The target is a carrier domain-containing protein from Streptomyces.

Target sequence: MSMPVETTAEAVHELIRAELVDLGIPRETIAPDTKFDTMEIDSLDVADLMTTIKRQYGVDIRRAELADVTIGELVDRIVSSTSC

Starting minibinder sequence: PSEEELLRFAGYPAMIRTVAKWMRERGLPPSGASIRRGFMEMLREAESLEGYKEFMRELKENVRAEPNPEAREAEMRKQVKFIEMLQ

Here is the predicted structure of the unmutated complex.
């Protein structure tokens, strides 16, 4: 895709990784099979992350949709929602 | 969202502290009369990514600094609603 904001799985994953690092999550623990439930982030951090995704990609993801979701699954949802 | 809808959140304790600090950093004296205008100016800057991130960092810090756990949780719920409304 030749959009102004890159919407490849690689680009989306790197944005999410950077945001999680800003929230205090160690970079080396962030992998596609990492589940959000295992990370120490609160509802305010999650709302912040979802708003950042909305601003960057125009994708609405509800906090309830992140129950038992891995980072890779979140990335796939964002890519699918913007490619479609 | 309308200015009226946004201003509903200007009176919460962590938001007041966030706005007051933002105003002081810019040489604007915070007061009961000016805090609502400062809130709207702060939100205007937060339309940019850099302004949004500064705003969120300060707001989170101020919410989490509340020593009363019940008050902290109540304000966290309100500020989550506000953040979701900003989209």
């Amino acid at each position: 895709m030749s959009m102004p904001v890159e919407t490849t799985a690689e680009a989306v994953h790197e944005l999410i990784r950077a945001e999680l690092v800003d929230l205090g999550i160690p970079r080396e623990t962030i992998a596609p099979d990492t589940k959000f439930d295992t990370m120490e982030i609160d509802s305010l951090d999650v709302a912040d992350l979802m708003t950042t995704i909305k601003r960057q990609y125009g994708v609405d993801i509800r906090r309830a949709e992140l129950a038992d979701v891995t980072i890779g699954e979140l990335v796939d949802r964002i890519v699918s929602s913007t490619s479609c | 969202p309308s200015e009226e809808e946004l201003l509903r959140f200007a009176g919460y304790p962590a938001m007041i502290r966030t706005v007051a600090k933002w105003m002081r950093e810019r040489g604007l004296p915070p007061s009961g009369a000016s805090i609502r205008r400062g809130f709207m100016e702060m939100l205007r800057e937060a339309e940019s990514l850099e302004g949004y991130k500064e705003f969120m960092r300060e707001l989170k810090e101020n919410v989490r600094a509340e020593p009363n756990p019940e008050a902290r949780e109540a304000e966290m719920r309100k500020q989550v609603k506000f953040i979701e409304m900003l989209q």

All structures and effects on binding described here are computational predictions, not measurements.

## Step 1: L49A/V80F

The predicted binding verdict for L49A/V80F in the binder is a large worsening from the starting design, which is retained. Binder L49, in helix 4, only grazes target Q56, whereas V80, in helix 5, rests against target S43 and L44. The variant cannot be placed reliably on the target. Phenylalanine may crowd the space that valine fills, but the substitutions are not separated.

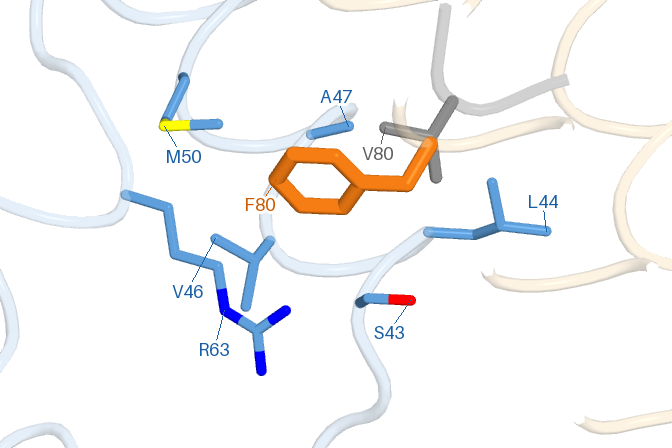
V80F near target S43, L44 and A47, with the old side chain in gray, the new one in orange and target residues in blue. These views use one predicted model apiece and draw its polar contacts as dashes; the text follows the consensus of the predictions, so the two can differ.

## Step 2: A46D/V80Y

Computed for A46D/V80Y is much weaker binding, so the starting design stays. Originally, the backbone of binder A46 hydrogen-bonds to target R55. The variant has no dependable bound structure, though a second aromatic replacement for V80 again suggests crowding.

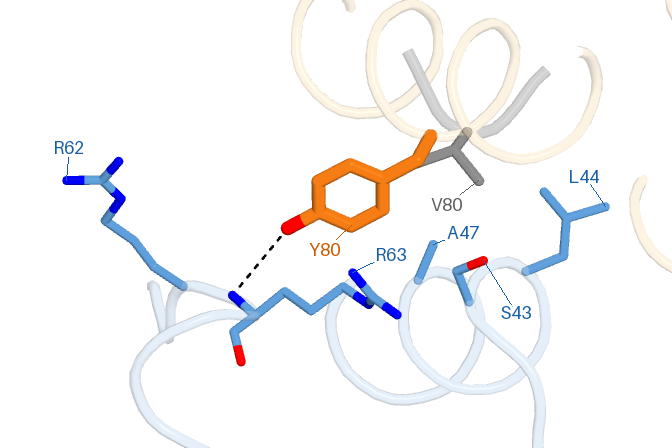
V80Y with target S43, L44, A47 and R63.

## Step 3: E50F/Q87S

Following E50F/Q87S, the binder is predicted to bind more tightly, and both substitutions are carried forward. Binder position 50 makes no lasting target contact with either side chain. At the binder's C-terminus, Q87 lies against target K54, while S87 meets target T51 and forms a backbone hydrogen bond to K54. The smaller residue may let the terminus settle closer, although an indirect contribution from E50F remains possible.

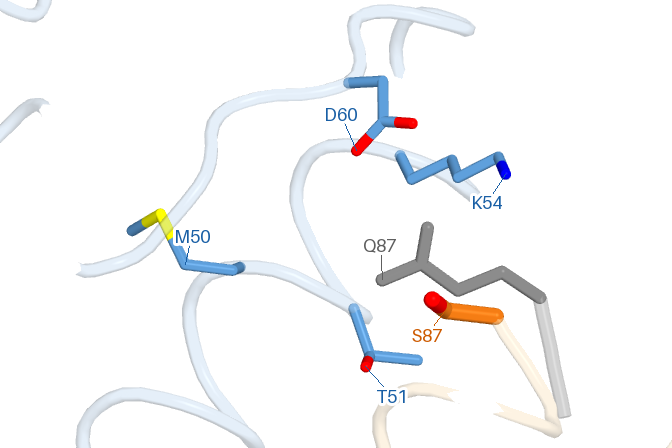
Q87S with target T51 and K54.

## Step 4: M56V

For M56V, the verdict is improved predicted binding, and the substitution is kept. Both side chains sit against target D48 from helix 4. New hydrogen bonds join binder Y52 to the backbone of target D48, and the backbones of binder I83 and L86 to target T51 and R55, respectively. Some packing against target D42, D48 and R63 is lost elsewhere. The compact valine plausibly lets helices 4 and 5 seat better.

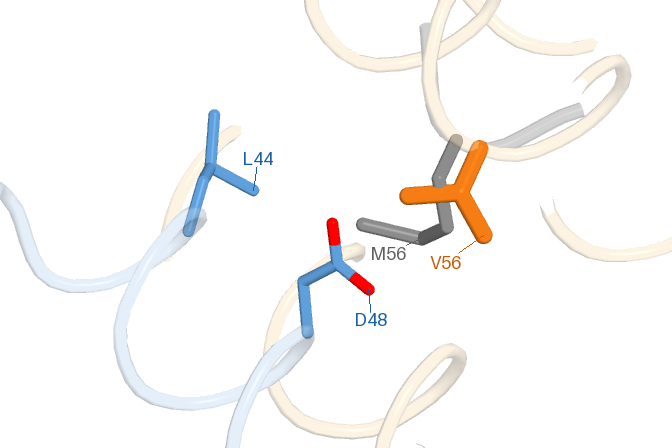
M56V with target L44 and D48.

## Step 5: L49R

Computed binding for L49R is about equal to that of the best design so far, and the substitution is not kept. Binder position 49 exchanges a glancing contact with target Q56 for a salt bridge to target E19. The cost of desolvating and ordering the arginine may offset this attraction.

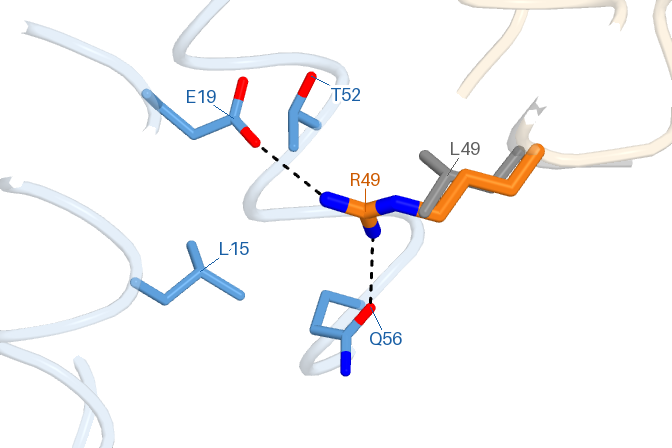
L49R with target E19 and Q56.

## Step 6: A71L

Following A71L, the binder is expected to bind about as tightly as the best design so far, which stands. Neither alanine nor leucine at this helix 5 position keeps in contact with the target, consistent with the neutral result.

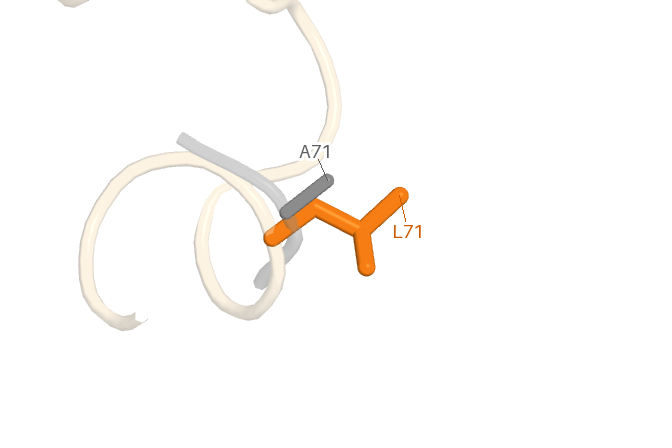
A71L, with no target residue near enough to be drawn.

## Step 7: M76R/Q79H

The verdict on M76R/Q79H is worsened predicted binding, and the pair is dropped. Binder R76 keeps methionine's contact with target L44 and adds a salt bridge to target D42, while H79 engages L44 more fully than glutamine does. Binder K53 also gains a hydrogen bond to target T52. However, binder V63 leaves L44, and the backbone hydrogen bonds linking binder Y52 to target D48 and binder I83 to target T51 disappear. These losses may outweigh the gains.

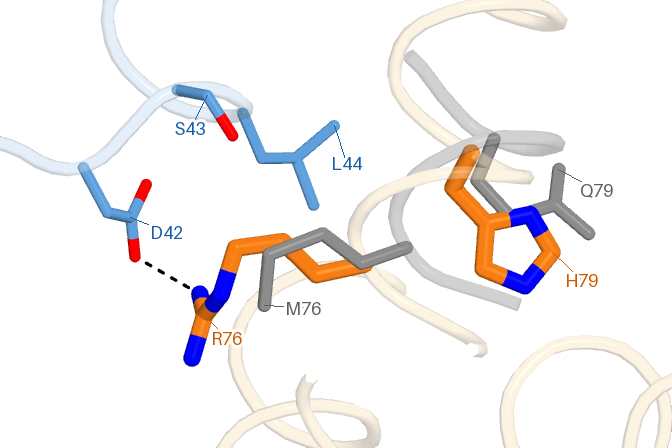
M76R/Q79H with target D42, S43 and L44.

## Step 8: V80E/I83M/S87Q

Computed for V80E/I83M/S87Q is far weaker binding, and none is kept. Binder E80 hydrogen-bonds to target S43 and pairs with target R63, but gives up valine's nonpolar contacts with target L44 and A47. Binder M83 touches target A47 and D48 without the backbone bond to target T51, and binder Q87 shifts from T51 toward target M50 and I61. Binder Y52 also loses its hydrogen bonding to D48. The new polar contacts seem a poor exchange, though no single substitution can be blamed.

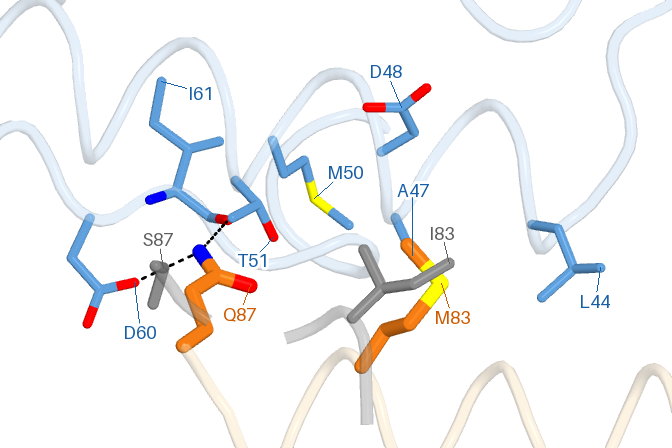
S87Q and I83M with target A47, D48, M50, T51 and I61.

## Step 9: Y52F/K53R

Following Y52F/K53R, the binder is predicted to bind much less tightly, and the pair is discarded. Binder F52 still lies against target T51 and R55 but lacks the hydroxyl that hydrogen-bonds to target D48. The backbone bond from binder I83 to T51 also goes. Since binder R53 retains the salt bridge to target E19 and adds target D22, the missing hydroxyl is the likelier cause, although it is not tested alone.

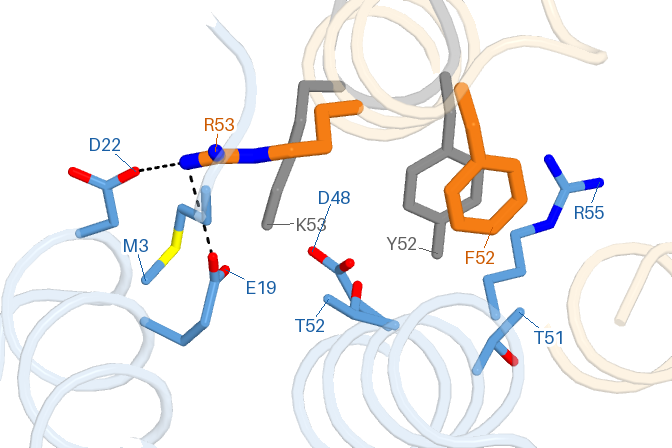
Y52F/K53R with target E19, D22, D48, T51 and R55.

## Step 10: M76R

For M76R alone, the predicted verdict is worsened binding, so methionine stays. Binder R76 lies against target D42 instead of L44, this time without a salt bridge. Binder Q79 now meets L44, but binder Y52 loses its bond to the target D48 backbone and binder S87 leaves target K54. Together with step 7, this suggests that a nonpolar side chain better suits the position beside L44.

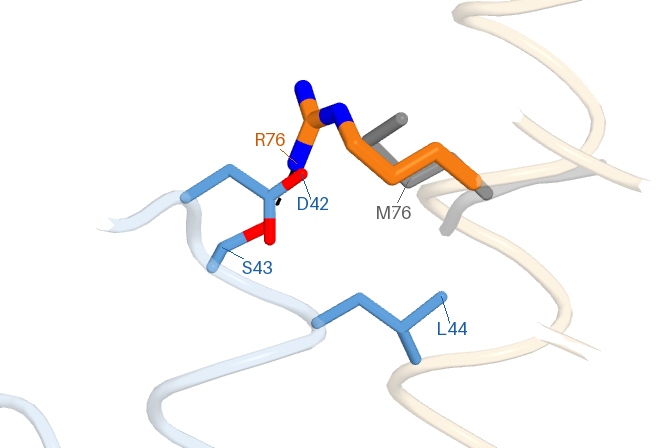
M76R with target D42, S43 and L44.

## Step 11: K53I/I83L/E84F

Computed binding for K53I/I83L/E84F is much weaker, and the set is rejected. Binder I53 cannot form lysine's salt bridge to target E19, and binder L83 keeps target A47 but loses the backbone bond to target T51. Binder F84 covers target A47, M50 and T51 more fully than glutamate does. Among other shifts, binder Y52 redirects its hydrogen bonding from target D48 to T51. The added nonpolar contact apparently fails to replace the disrupted polar interactions.

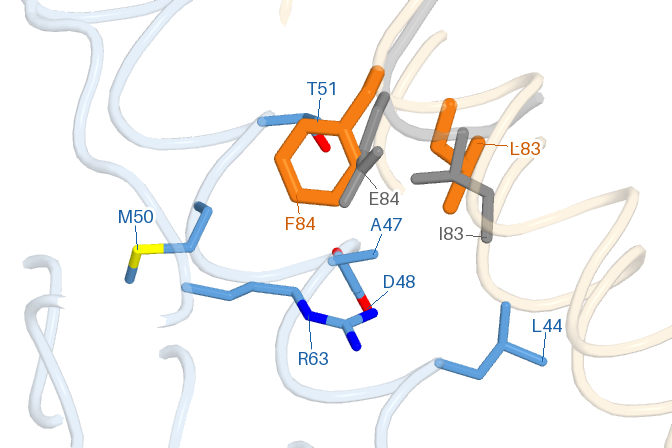
I83L and E84F with target A47, M50 and T51.

## Step 12: P29E/L49A/A71L

Following P29E/L49A/A71L, the binder is expected to bind more tightly, and all three are carried forward. Binder positions 29, in a loop, and 71 have no persistent target contact before or after. Position 49 goes from brushing target Q56 to brushing target R55, and the backbone of neighbouring binder S48 gains a hydrogen bond to R55. Alanine may ease this approach, and A71L alone is neutral in step 6, but the credit cannot be assigned. The tolerance of L49A here points to V80F as the likelier problem in step 1.

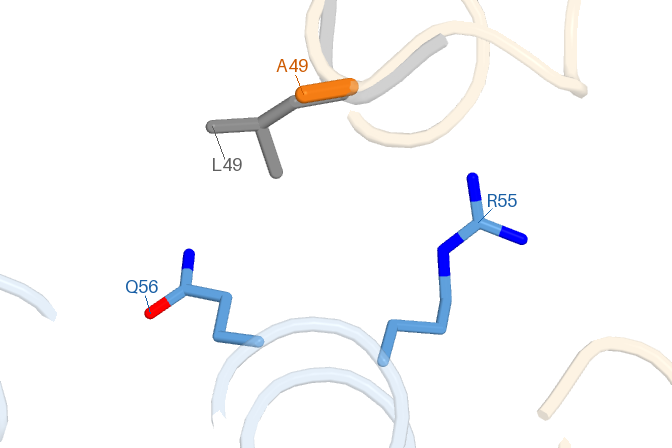
L49A with target R55 and Q56.

## Step 13: E47W

The verdict on E47W is worsened predicted binding, so glutamate remains. Binder W47, at the end of helix 3, preserves the backbone hydrogen bond to target R55, but flanking A46 and S48 lose theirs. Binder Y52 also loses its bond to the target D48 backbone. The bulky indole may distort this turn, and removing a negative charge near R55 could contribute.

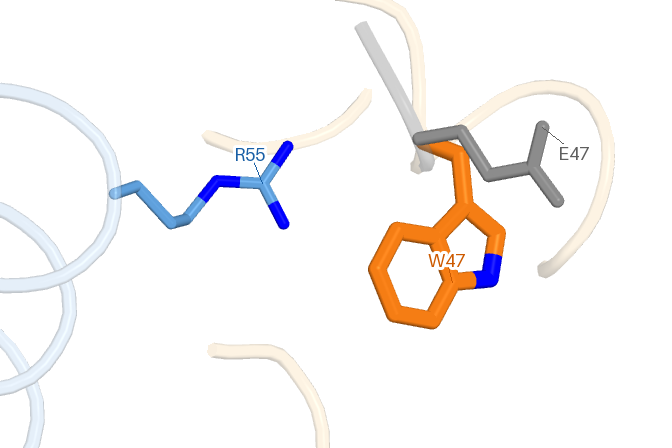
E47W with target R55.

## Step 14: Y52H/K60E

Computed for Y52H/K60E is far weaker binding, and neither is kept. In the best design so far, binder Y52 hydrogen-bonds to target D48, while binder K60 lies along target L44 and forms salt bridges to target D45 and D48. No trustworthy placement emerges for the variant. Glutamate would probably repel these aspartates, and histidine may not reach as far as the tyrosine hydroxyl.

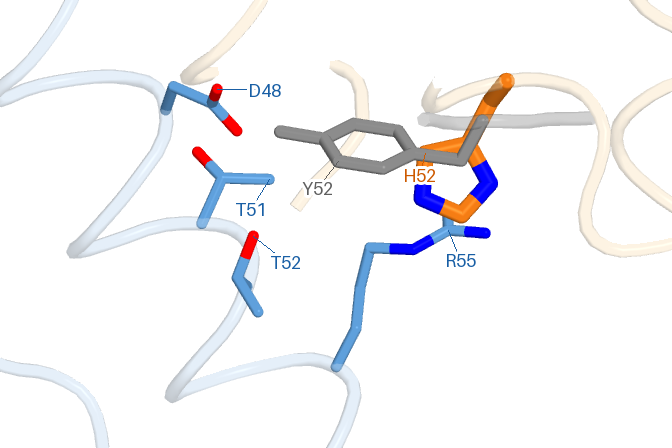
Y52H, overlaid on the earlier design's pose, with target D48, T51 and R55.

## Step 15: E47R/V56P/R64P

Following E47R/V56P/R64P, the binder is predicted to bind much less tightly, and the set is dropped. Its bound arrangement is uncertain, so only the old contacts offer guidance. Prolines probably disrupt helix 4, where binder V56 meets target D48 and binder R64 pairs with target D42 and D45. E47R also brings a positive charge to a position whose backbone bonds to target R55.

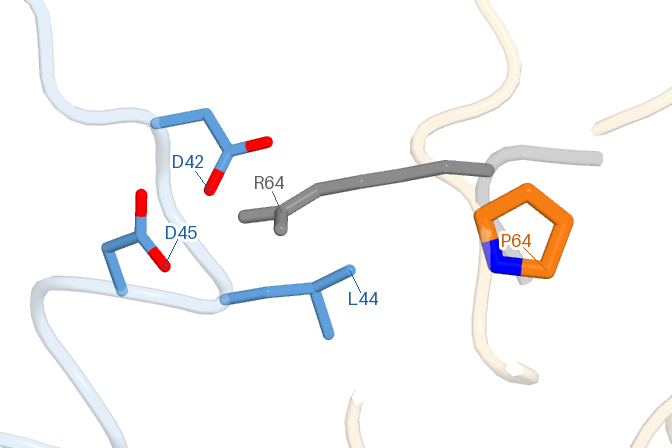
R64P, overlaid on the earlier design's pose, with target D42, L44 and D45.

## Step 16: V80Y/S87K

For V80Y/S87K, the predicted verdict is greatly worsened binding, and the pair is not adopted. Binder Y80 keeps target S43 and A47 but trades L44 for M50 and R63. Binder K87 adds a salt bridge to target D60 and a hydrogen bond to the target I61 backbone. Meanwhile, binder E47 and S48 lose their backbone bonds to target R55. The larger side chains may displace the binder, in keeping with the crowding suspected in step 2.

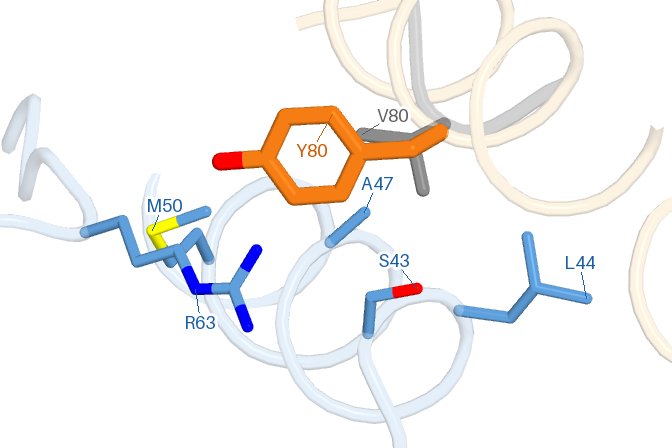
V80Y with target S43, L44, A47, M50 and R63.

## Step 17: A46I/V80L/I83T

Computed binding for A46I/V80L/I83T is much weaker, leaving the best design so far unchanged. The variant cannot be positioned with confidence, so its contacts offer no explanation. Binder L80 may fit less well than valine against target S43, L44 and A47, while binder T83 offers less nonpolar surface to target A47 and T51. Binder I46 could also hinder the backbone's approach to target R55.

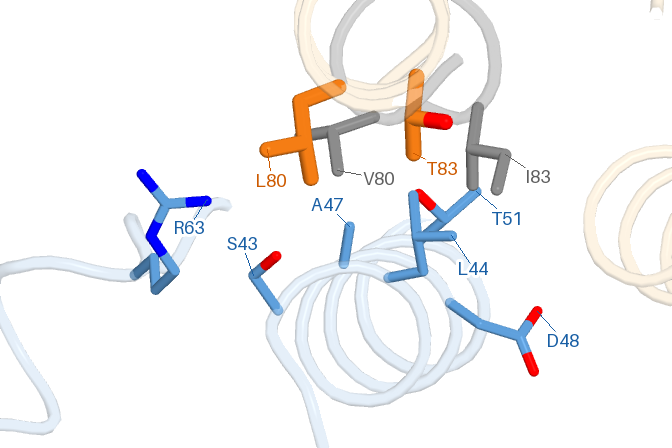
V80L and I83T with target S43, L44, A47 and T51.

## Final design

The best design overall comes from step 12 and carries P29E/L49A/E50F/M56V/A71L/Q87S. It is predicted to bind far better than the starting design, and its interface is modelled with confidence.

Final sequence: PSEEELLRFAGYPAMIRTVAKWMRERGLEPSGASIRRGFMEMLREAESAFGYKEFVRELKENVRAEPNPELREAEMRKQVKFIEMLS

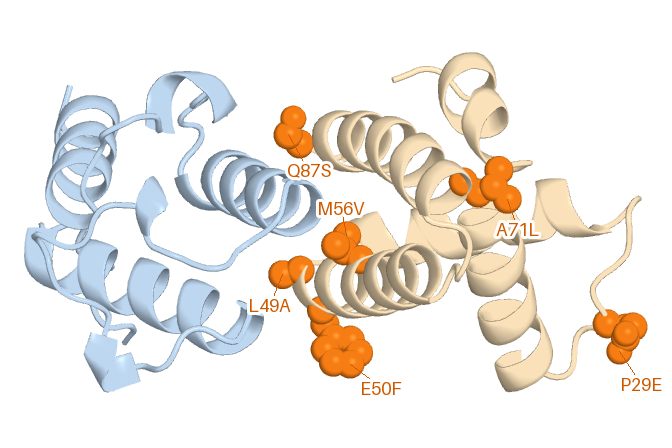
The final complex, with the target in pale blue, the binder in pale orange and side chains that differ from the start as orange spheres.

## What the target wants from a binder

The predictions favor nonpolar side chains at binder V63, M76, V80 and I83 around target L44 and A47. Beside this patch, helix 4 supplies positive charges to the target's acidic residues: binder K53 to E19 and D22, K60 to D45 and D48, and R64 to D42 and D45. Binder E84 pairs with target R63. Tyrosine appears preferred at binder position 52, where it hydrogen-bonds to target D48. Compact residues at binder positions 49, 56 and 87 accompany added backbone hydrogen bonding, although only M56V is shown to help alone.

The predictions disfavor arginine at binder position 76 and tryptophan at 47. Every variant replacing binder Y52, V80 or I83 fares far worse, as do those with a reversed charge at 60 or prolines in helix 4, though all carry several substitutions. An extra salt bridge does not by itself improve predicted binding. The favored designs preserve the fit around target L44, the hydrogen bonding to target D48 and the backbone contacts with target R55.